# Exploring substitutions in a minibinder against a Pseudomonas fimbrial protein

The binder covers a patch of strands and adjoining loops on a fimbrial protein from Pseudomonas. Leucine and valine side chains lie there among serines, threonines and charged residues, offering both nonpolar packing and polar partners.

Target sequence: MKTILSSALFSVGVMTAGIASASDGTVNFVGSVIGESCNIDISQGQAVNGTGPNGLVTLPTLGISALPGEGSKAGSTSFLLLLSDCMPGATVRPFFESSNVNPSSGYLLNTVSTTNGGSSGVELEILNVDNESIDLRTNPESVNFFRDITDSGSTVFEYYVQYSAGANPTSGAVSSALTYTLQYR

Starting design, a 67-residue minibinder: MKTVEELAKEYGVEINPNMTPKQIYILYAYLLQRFLETTDDPKERKDIRAQIKKAAKEVKKLKKEEQ

Modelled complex:
Amino acid sequence: MKTILSSALFSVGVMTAGIASASDGTVNFVGSVIGESCNIDISQGQAVNGTGPNGLVTLPTLGISALPGEGSKAGSTSFLLLLSDCMPGATVRPFFESSNVNPSSGYLLNTVSTTNGGSSGVELEILNVDNESIDLRTNPESVNFFRDITDSGSTVFEYYVQYSAGANPTSGAVSSALTYTLQYR
Amino acid sequence: MKTVEELAKEYGVEINPNMTPKQIYILYAYLLQRFLETTDDPKERKDIRAQIKKAAKEVKKLKKEEQ
Repeated sequence: MKTILSSALFSVGVMTAGIASASDGTVNFVGSVIGESCNIDISQGQAVNGTGPNGLVTLPTLGISALPGEGSKAGSTSFLLLLSDCMPGATVRPFFESSNVNPSSGYLLNTVSTTNGGSSGVELEILNVDNESIDLRTNPESVNFFRDITDSGSTVFEYYVQYSAGANPTSGAVSSALTYTLQYR
Repeated sequence: MKTVEELAKEYGVEINPNMTPKQIYILYAYLLQRFLETTDDPKERKDIRAQIKKAAKEVKKLKKEEQ
């Protein structure tokens, strides 16, 4: 019966929950930097200009009536990135790092000014093989997929580029650039 | 092993007569990759991967000849 009076000590311990004055939480940063081992060659789907890590993709010349207003799309053109001499077993994707991305749309801006004969209200959209738009601000893995490097030491990415119009598109030249680095996982 | 012409026909891809040999080998590597993705037999898969590697080597060779 003497051990029952020890029950009073149990109630003292329960009421000692501390006052938290620590920080609200912790953010951990982890990453990796590895040696690059891939060779890169670019090809426009059926018509190829340029080789190596830099290439030219030529979109069709279209009449402005193909882009009648905001949200209209036209001129879809495929291009290929061949990665070769990669380390087998690596998992890789192109990570797009262009400085000329429209922060409102995630599309590539036309770099030809209207003063130099450039179109206004026309941008370039990048799409995956399923015709899903790739937001170039964020490069979501859900649409810009990683691929595994097999024993071939190679993989090929297919993308599409197309014109995308805003509210008041005008005729003129369109030129832009898509820059990338290889992201490994 | 299927040729680039056979794979292109199978996948509905047109081979443009203006394509250079290097461009054709890049396309061939891509079409072989698509073929690999639908092939289950381990022996055939190994042969396809070897052909992709060979196509990539031809691209590298042709790139050197341009220099």

All structures and effects here are computed, by comparing predicted complexes, and none is measured. Each variant is built on the best design so far, called the parent, and judged against it.

## Tyrosine 30 to histidine, alanine 56 to leucine

This substitution set is predicted to underperform the parent by a wide margin. The parent's Tyr30, on helix 2, lies against target Leu80, Val156 and Glu158 and hydrogen-bonds to that glutamate. Histidine is shorter and more polar, so it may fill this site poorly. On helix 3, Ala56 only grazes target Ser84 and Ser154, where leucine could be crowded. The variant has no reliable placement on the target, so these explanations remain inferences.

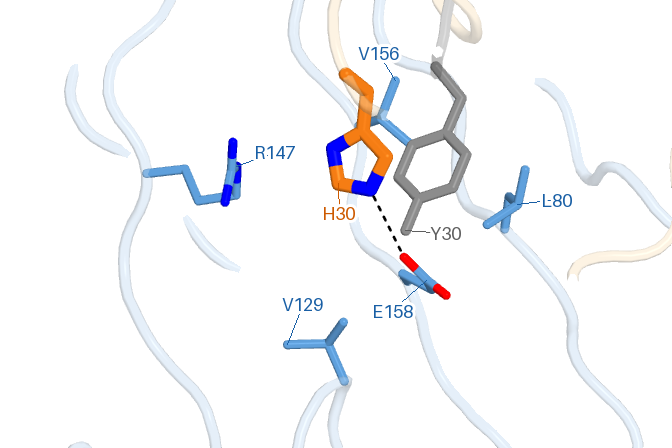
Tyrosine 30 to histidine near target Leu80, Val156 and Glu158, with the old side chain gray, the new one orange and target residues blue. Each close-up shows one of several predicted models, with close polar atoms joined by dashes; some don't hold up in repeat predictions, and the text doesn't count them.

## Isoleucine 26 to histidine, glutamate 66 to lysine

With these substitutions, the binder is predicted to grip the target far worse. Ile26, on helix 2, nestles against target Ser43, Leu80 and Leu82, and a polar ring is probably a poor partner for those leucines. Glu66, on helix 3, has no lasting contact, though its charge reversal could also matter. The modelled complex is too uncertain to show new contacts.

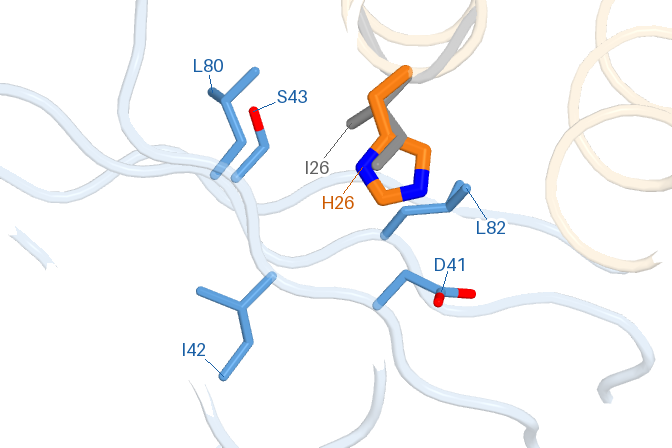
Isoleucine 26 to histidine, overlaid on the parent's pose near target Ser43, Leu80 and Leu82.

## Methionine 19 to glutamine, glutamine 33 to isoleucine

In predicted binding, this variant is severely impaired. Gln33, on helix 2, hydrogen-bonds to target Thr155 and the backbone of Val156, while also resting against that valine. An isoleucine side chain cannot form such bonds, which may explain why no dependable pose emerges. The binder's loop residue Met19 only brushes target Gly45.

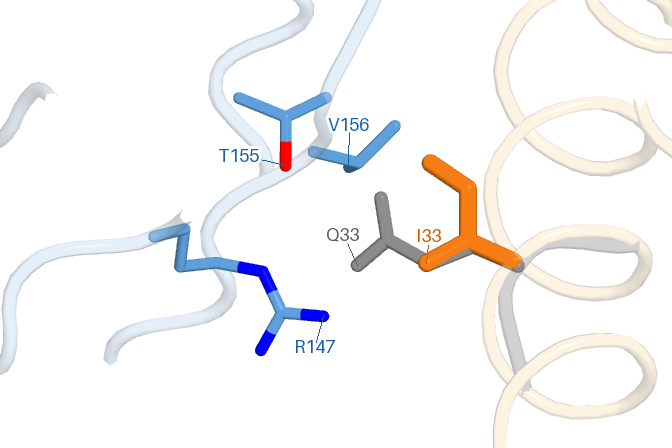
Glutamine 33 to isoleucine, overlaid on the parent's pose near target Thr155 and Val156.

## Lysine 22 to asparagine, tyrosine 30 to phenylalanine

These substitutions probably leave the binder holding the target much less tightly, and the model cannot place it with confidence. Phenylalanine keeps the ring of Tyr30 but lacks the hydroxyl to bond with target Glu158. Together with the histidine result, this suggests that the site needs both ring and hydroxyl. However, Lys22 on helix 2 changes too, and may contribute despite having no stable contact in the parent.

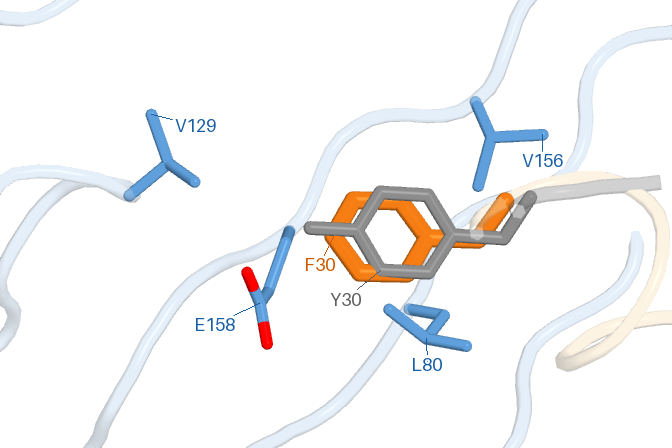
Tyrosine 30 to phenylalanine near target Leu80, Val156 and Glu158.

## Glutamate 14 to lysine, glutamate 37 to isoleucine

This pair may render the binder far less potent than the parent, according to the prediction. Glu37, on helix 2, forms a salt bridge with target Arg147, which uncharged isoleucine cannot replace. Glu14 sits in a binder loop without a persistent contact. Losing the bridge is the more obvious explanation, but there is no trustworthy pose to check it against.

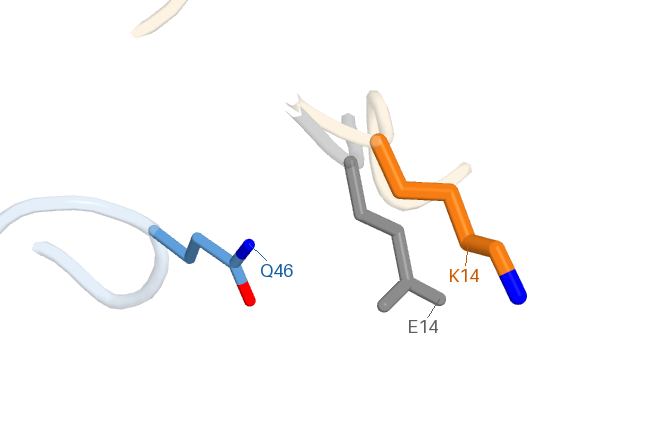
Glutamate 14 to lysine, overlaid on the parent's pose near target Gln46.

## Glutamate 14 to glutamine, leucine 27 to alanine

Set against the parent, this variant is computed to fall far short, with no well-defined pose. Glu14 has no regular partner on the target, and Leu27, on helix 2, only skims target Leu80. These contacts do not explain so large a loss. Shortening the leucine might weaken the binder's own packing.

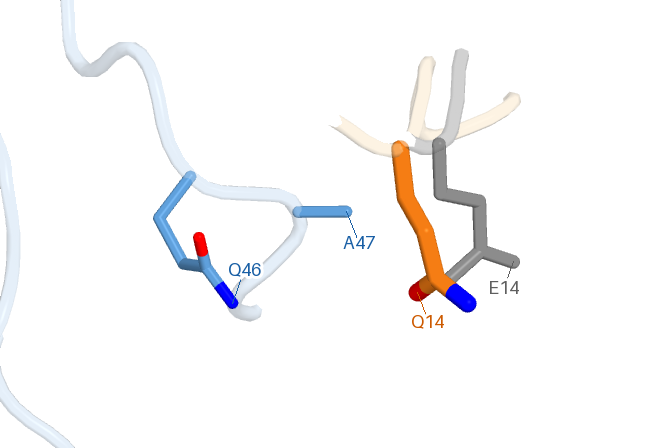
Glutamate 14 to glutamine near target Gln46 and Ala47.

## Methionine 19 to arginine, isoleucine 26 to valine

With this pair, the modelled grip on the target is much worse, and the docking becomes uncertain. Valine keeps the branching of Ile26 but is one carbon smaller, which could loosen the fit against target Leu80 and Leu82. Arginine puts a charge in place of nonpolar Met19 at the edge of the interface, so the valine may not be responsible.

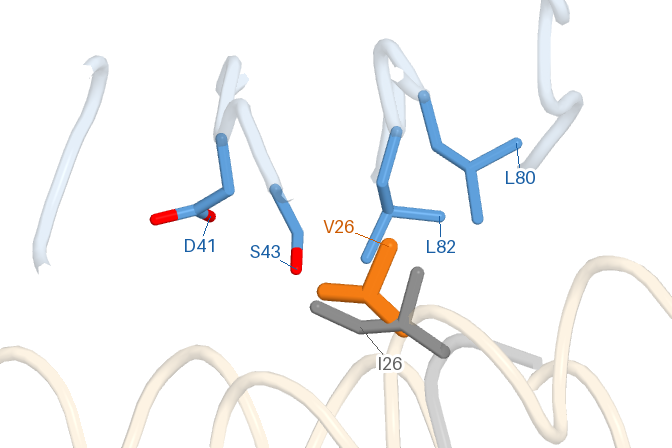
Isoleucine 26 to valine near target Ser43, Leu80 and Leu82.

## Glutamate 37 to phenylalanine, lysine 53 to glutamate

As for binding, this variant is predicted to be heavily impaired. Phenylalanine removes the charge that pairs Glu37 with target Arg147. Lys53, on helix 3, leans on target Ser152, and a glutamate there might be repelled by the neighboring Asp151. With no credible pose, neither explanation can be confirmed.

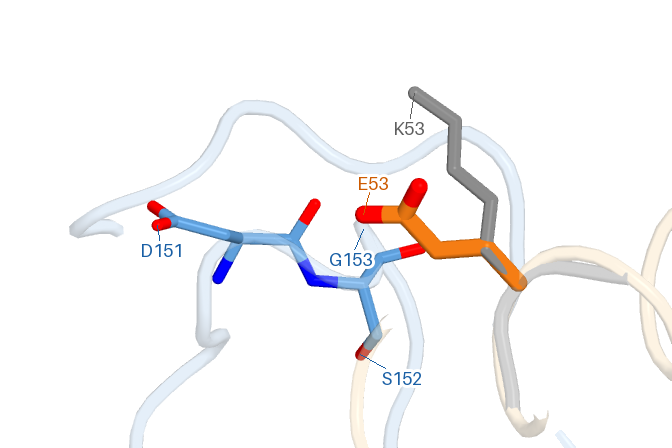
Lysine 53 to glutamate, overlaid on the parent's pose near target Asp151 and Ser152.

## Leucine 27 to tyrosine, glutamate 37 to alanine

The likely result, as modelled, is much looser binding, again without a settled pose. Alanine gives up the bridge from Glu37 to target Arg147 without adding bulk, which points to the lost charge. Yet tyrosine may also be too large for the space that Leu27 occupies beside target Leu80.

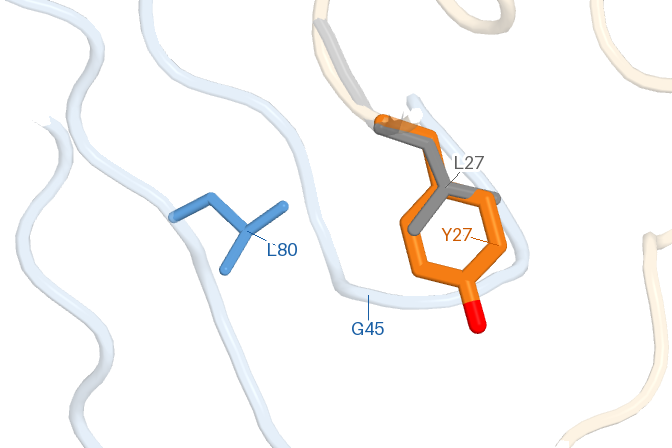
Leucine 27 to tyrosine, overlaid on the parent's pose near target Gly45 and Leu80.

## Glutamate 37 to isoleucine, leucine 62 to lysine

These substitutions may make the binder less potent than the parent, the prediction suggests. It adopts a different pose, in which Ile37 has no lasting contact and the bridge to target Arg147 is gone. Position 62, on helix 3, makes no regular contact as either leucine or lysine. The shift fits the idea that Glu37 helps orient the binder.

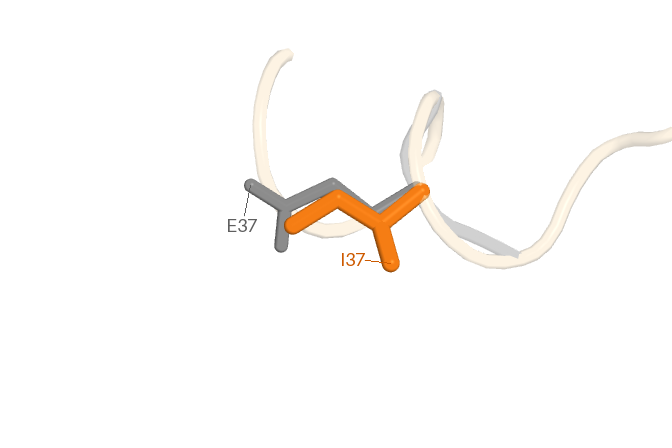
Glutamate 37 to isoleucine, with the parent overlaid on the new pose and no target residue close enough to draw.

## Glutamate 14 to glutamine, lysine 53 to tyrosine

This substitution set is expected to perform far below the parent, and its placement is unreliable. A rigid ring may fit against target Ser152 less well than the flexible Lys53, and like the earlier glutamate it removes a positive charge near target Asp151. Every variant altering Glu14 also ranks poorly, so an indirect role for that residue remains possible.

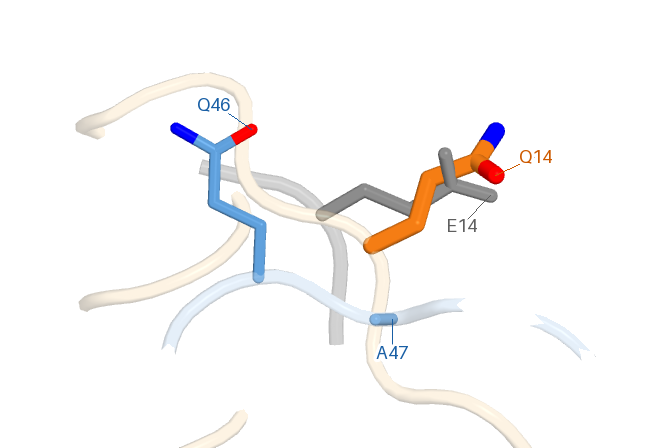
Glutamate 14 to glutamine near target Gln46 and Ala47.

## Asparagine 16 to histidine, arginine 49 to glutamine

With these substitutions, the binder is predicted to grip the target better. Arg49, on helix 3, lies against target Thr150 and forms a salt bridge with Asp151. Gln49 gives up the bridge but rests on both Thr150 and Ser152, so a smaller, neutral side chain may suit this polar loop. In the binder's loop, Asn16 has no stable contact, whereas His16 lightly touches target Gln46, Ala47 and Val48. Either substitution could supply the gain, and both pass into the new parent.

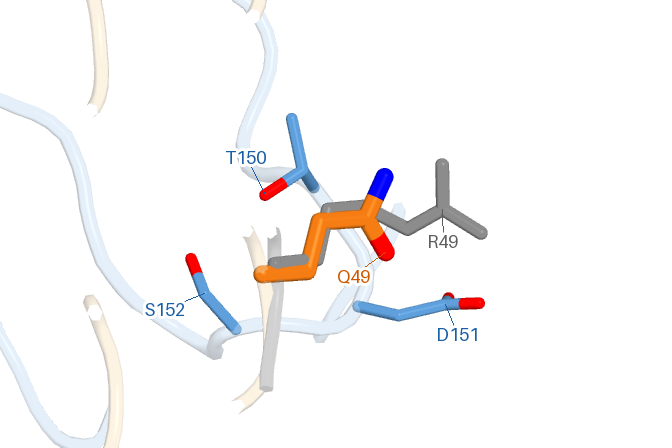
Arginine 49 to glutamine near target Thr150, Asp151 and Ser152.

## Asparagine 18 to arginine, glutamine 33 to asparagine

Predicted binding is sharply impaired in this variant. Asn33 keeps the amide of Gln33 on a side chain one carbon shorter. It only grazes target Thr155 and Val156, and the hydrogen bonds disappear, suggesting that reach matters as well as polarity. In the binder's loop, Arg18 also loses the faint contact that Asn18 makes with target Gly50 and Thr51.

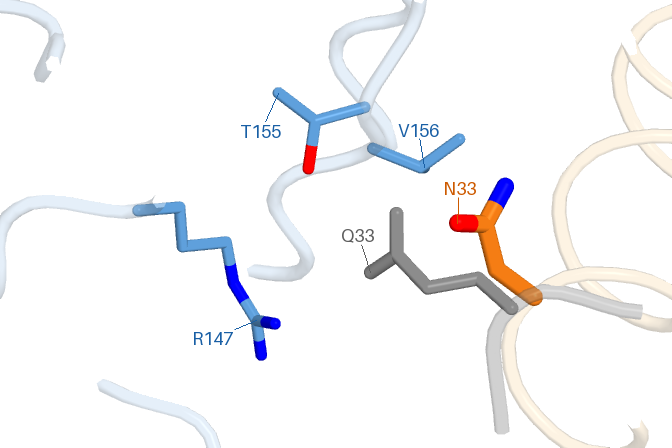
Glutamine 33 to asparagine near target Thr155 and Val156.

## Glutamine 23 to lysine, isoleucine 26 to leucine

In the model, this pair probably leaves the binder attached far more weakly, with no convincing pose. Leucine matches Ile26 in size but branches differently, so the site at target Leu80 and Leu82 may select for shape. Gln23, on helix 2, brushes target Ser43, Gln44, Gly50 and Gly52, none of which offers lysine an opposite charge.

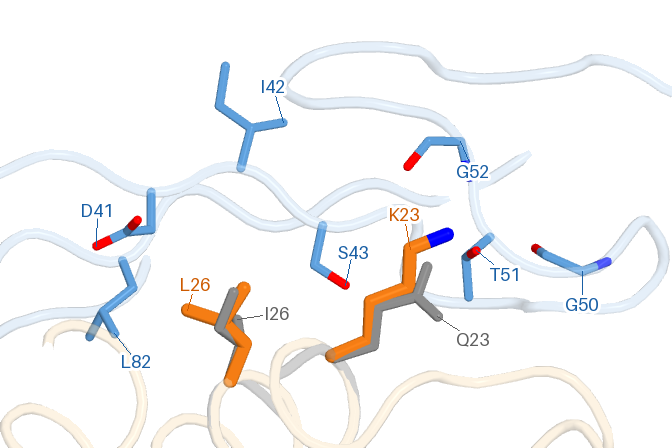
Isoleucine 26 to leucine and glutamine 23 to lysine, overlaid on the parent's pose near target Ser43, Gly50, Gly52 and Leu82.

## Glutamine 33 to isoleucine, valine 59 to tyrosine

Relative to the parent, this variant is expected to be a much less potent binder. Isoleucine again lacks the amide that ties Gln33 to target Thr155 and Val156. Val59, on helix 3, fits against target Asp41 and Leu82, where tyrosine might be too bulky. The pose is too doubtful to show either effect.

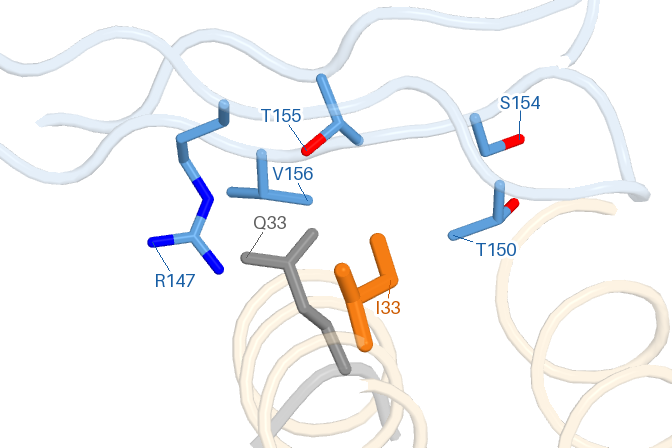
Glutamine 33 to isoleucine near target Thr155 and Val156.

## Leucine 36 to phenylalanine, glutamine 49 to asparagine

This substitution set is predicted to outperform the parent. Leu36, on helix 2, only just reaches target Thr150, whereas the broader Phe36 packs against it. Asn49 keeps the contact with target Ser152 and hydrogen-bonds to Thr150, which Gln49 merely rests on. Threonine has both a methyl and a hydroxyl group, so a ring and a short amide plausibly complement it. Their separate contributions are unknown, and both are kept.

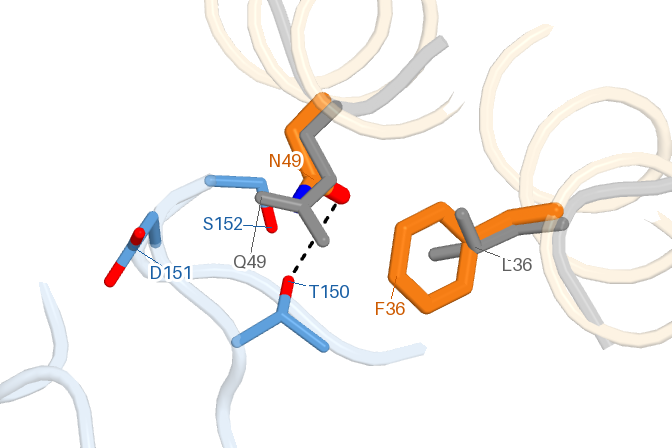
Leucine 36 to phenylalanine and glutamine 49 to asparagine near target Thr150, Asp151 and Ser152.

## What this target wants from a binder

The best design carries His16, Phe36 and Asn49. Its modelled interface is confident, and its predicted binding is far better than that of the starting design.

Final sequence: MKTVEELAKEYGVEIHPNMTPKQIYILYAYLLQRFFETTDDPKERKDINAQIKKAAKEVKKLKKEEQ

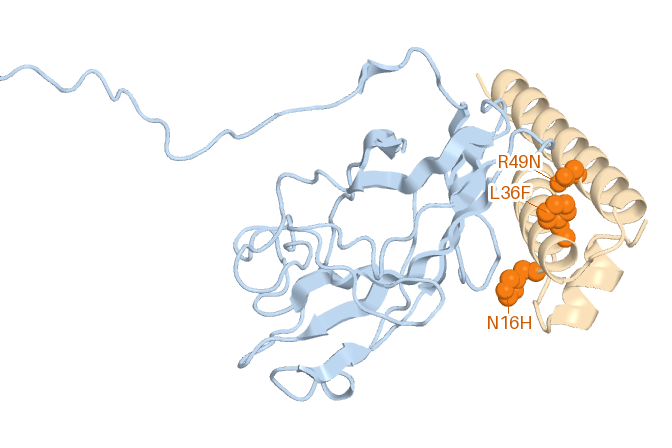
The final complex, with the target pale blue, the binder pale orange and side chains that differ from the start as orange spheres.

The predictions favor preserving the face of helix 2. That means isoleucine at 26 against target Leu80 and Leu82, tyrosine at 30 bonding to Glu158, glutamine at 33 reaching Thr155 and Val156, and glutamate at 37 paired with Arg147. On helix 3, Ile52 and Lys53 rest on target Ser152 and Val59 on Asp41 and Leu82, while Lys60 and Lys63 form salt bridges with Asp85 and Asp41, respectively.

At the edges, the predictions favor an aromatic ring at 36 and a short, neutral amide at 49, both meeting target Thr150. They also favor a design with histidine at 16, which in the final complex packs against target Val48 and Asn49 and hydrogen-bonds to the Val48 backbone. The binder's Lys22 and Glu66 now bond to target Asn54 as well.

The changes to avoid appear to be removing the charge at 37, shortening or removing the amide at 33, and replacing Ile26 or Tyr30, even with close relatives. Because every variant carries two substitutions, these preferences are inferred from pairs, and they are best supported where several replacements at one position agree.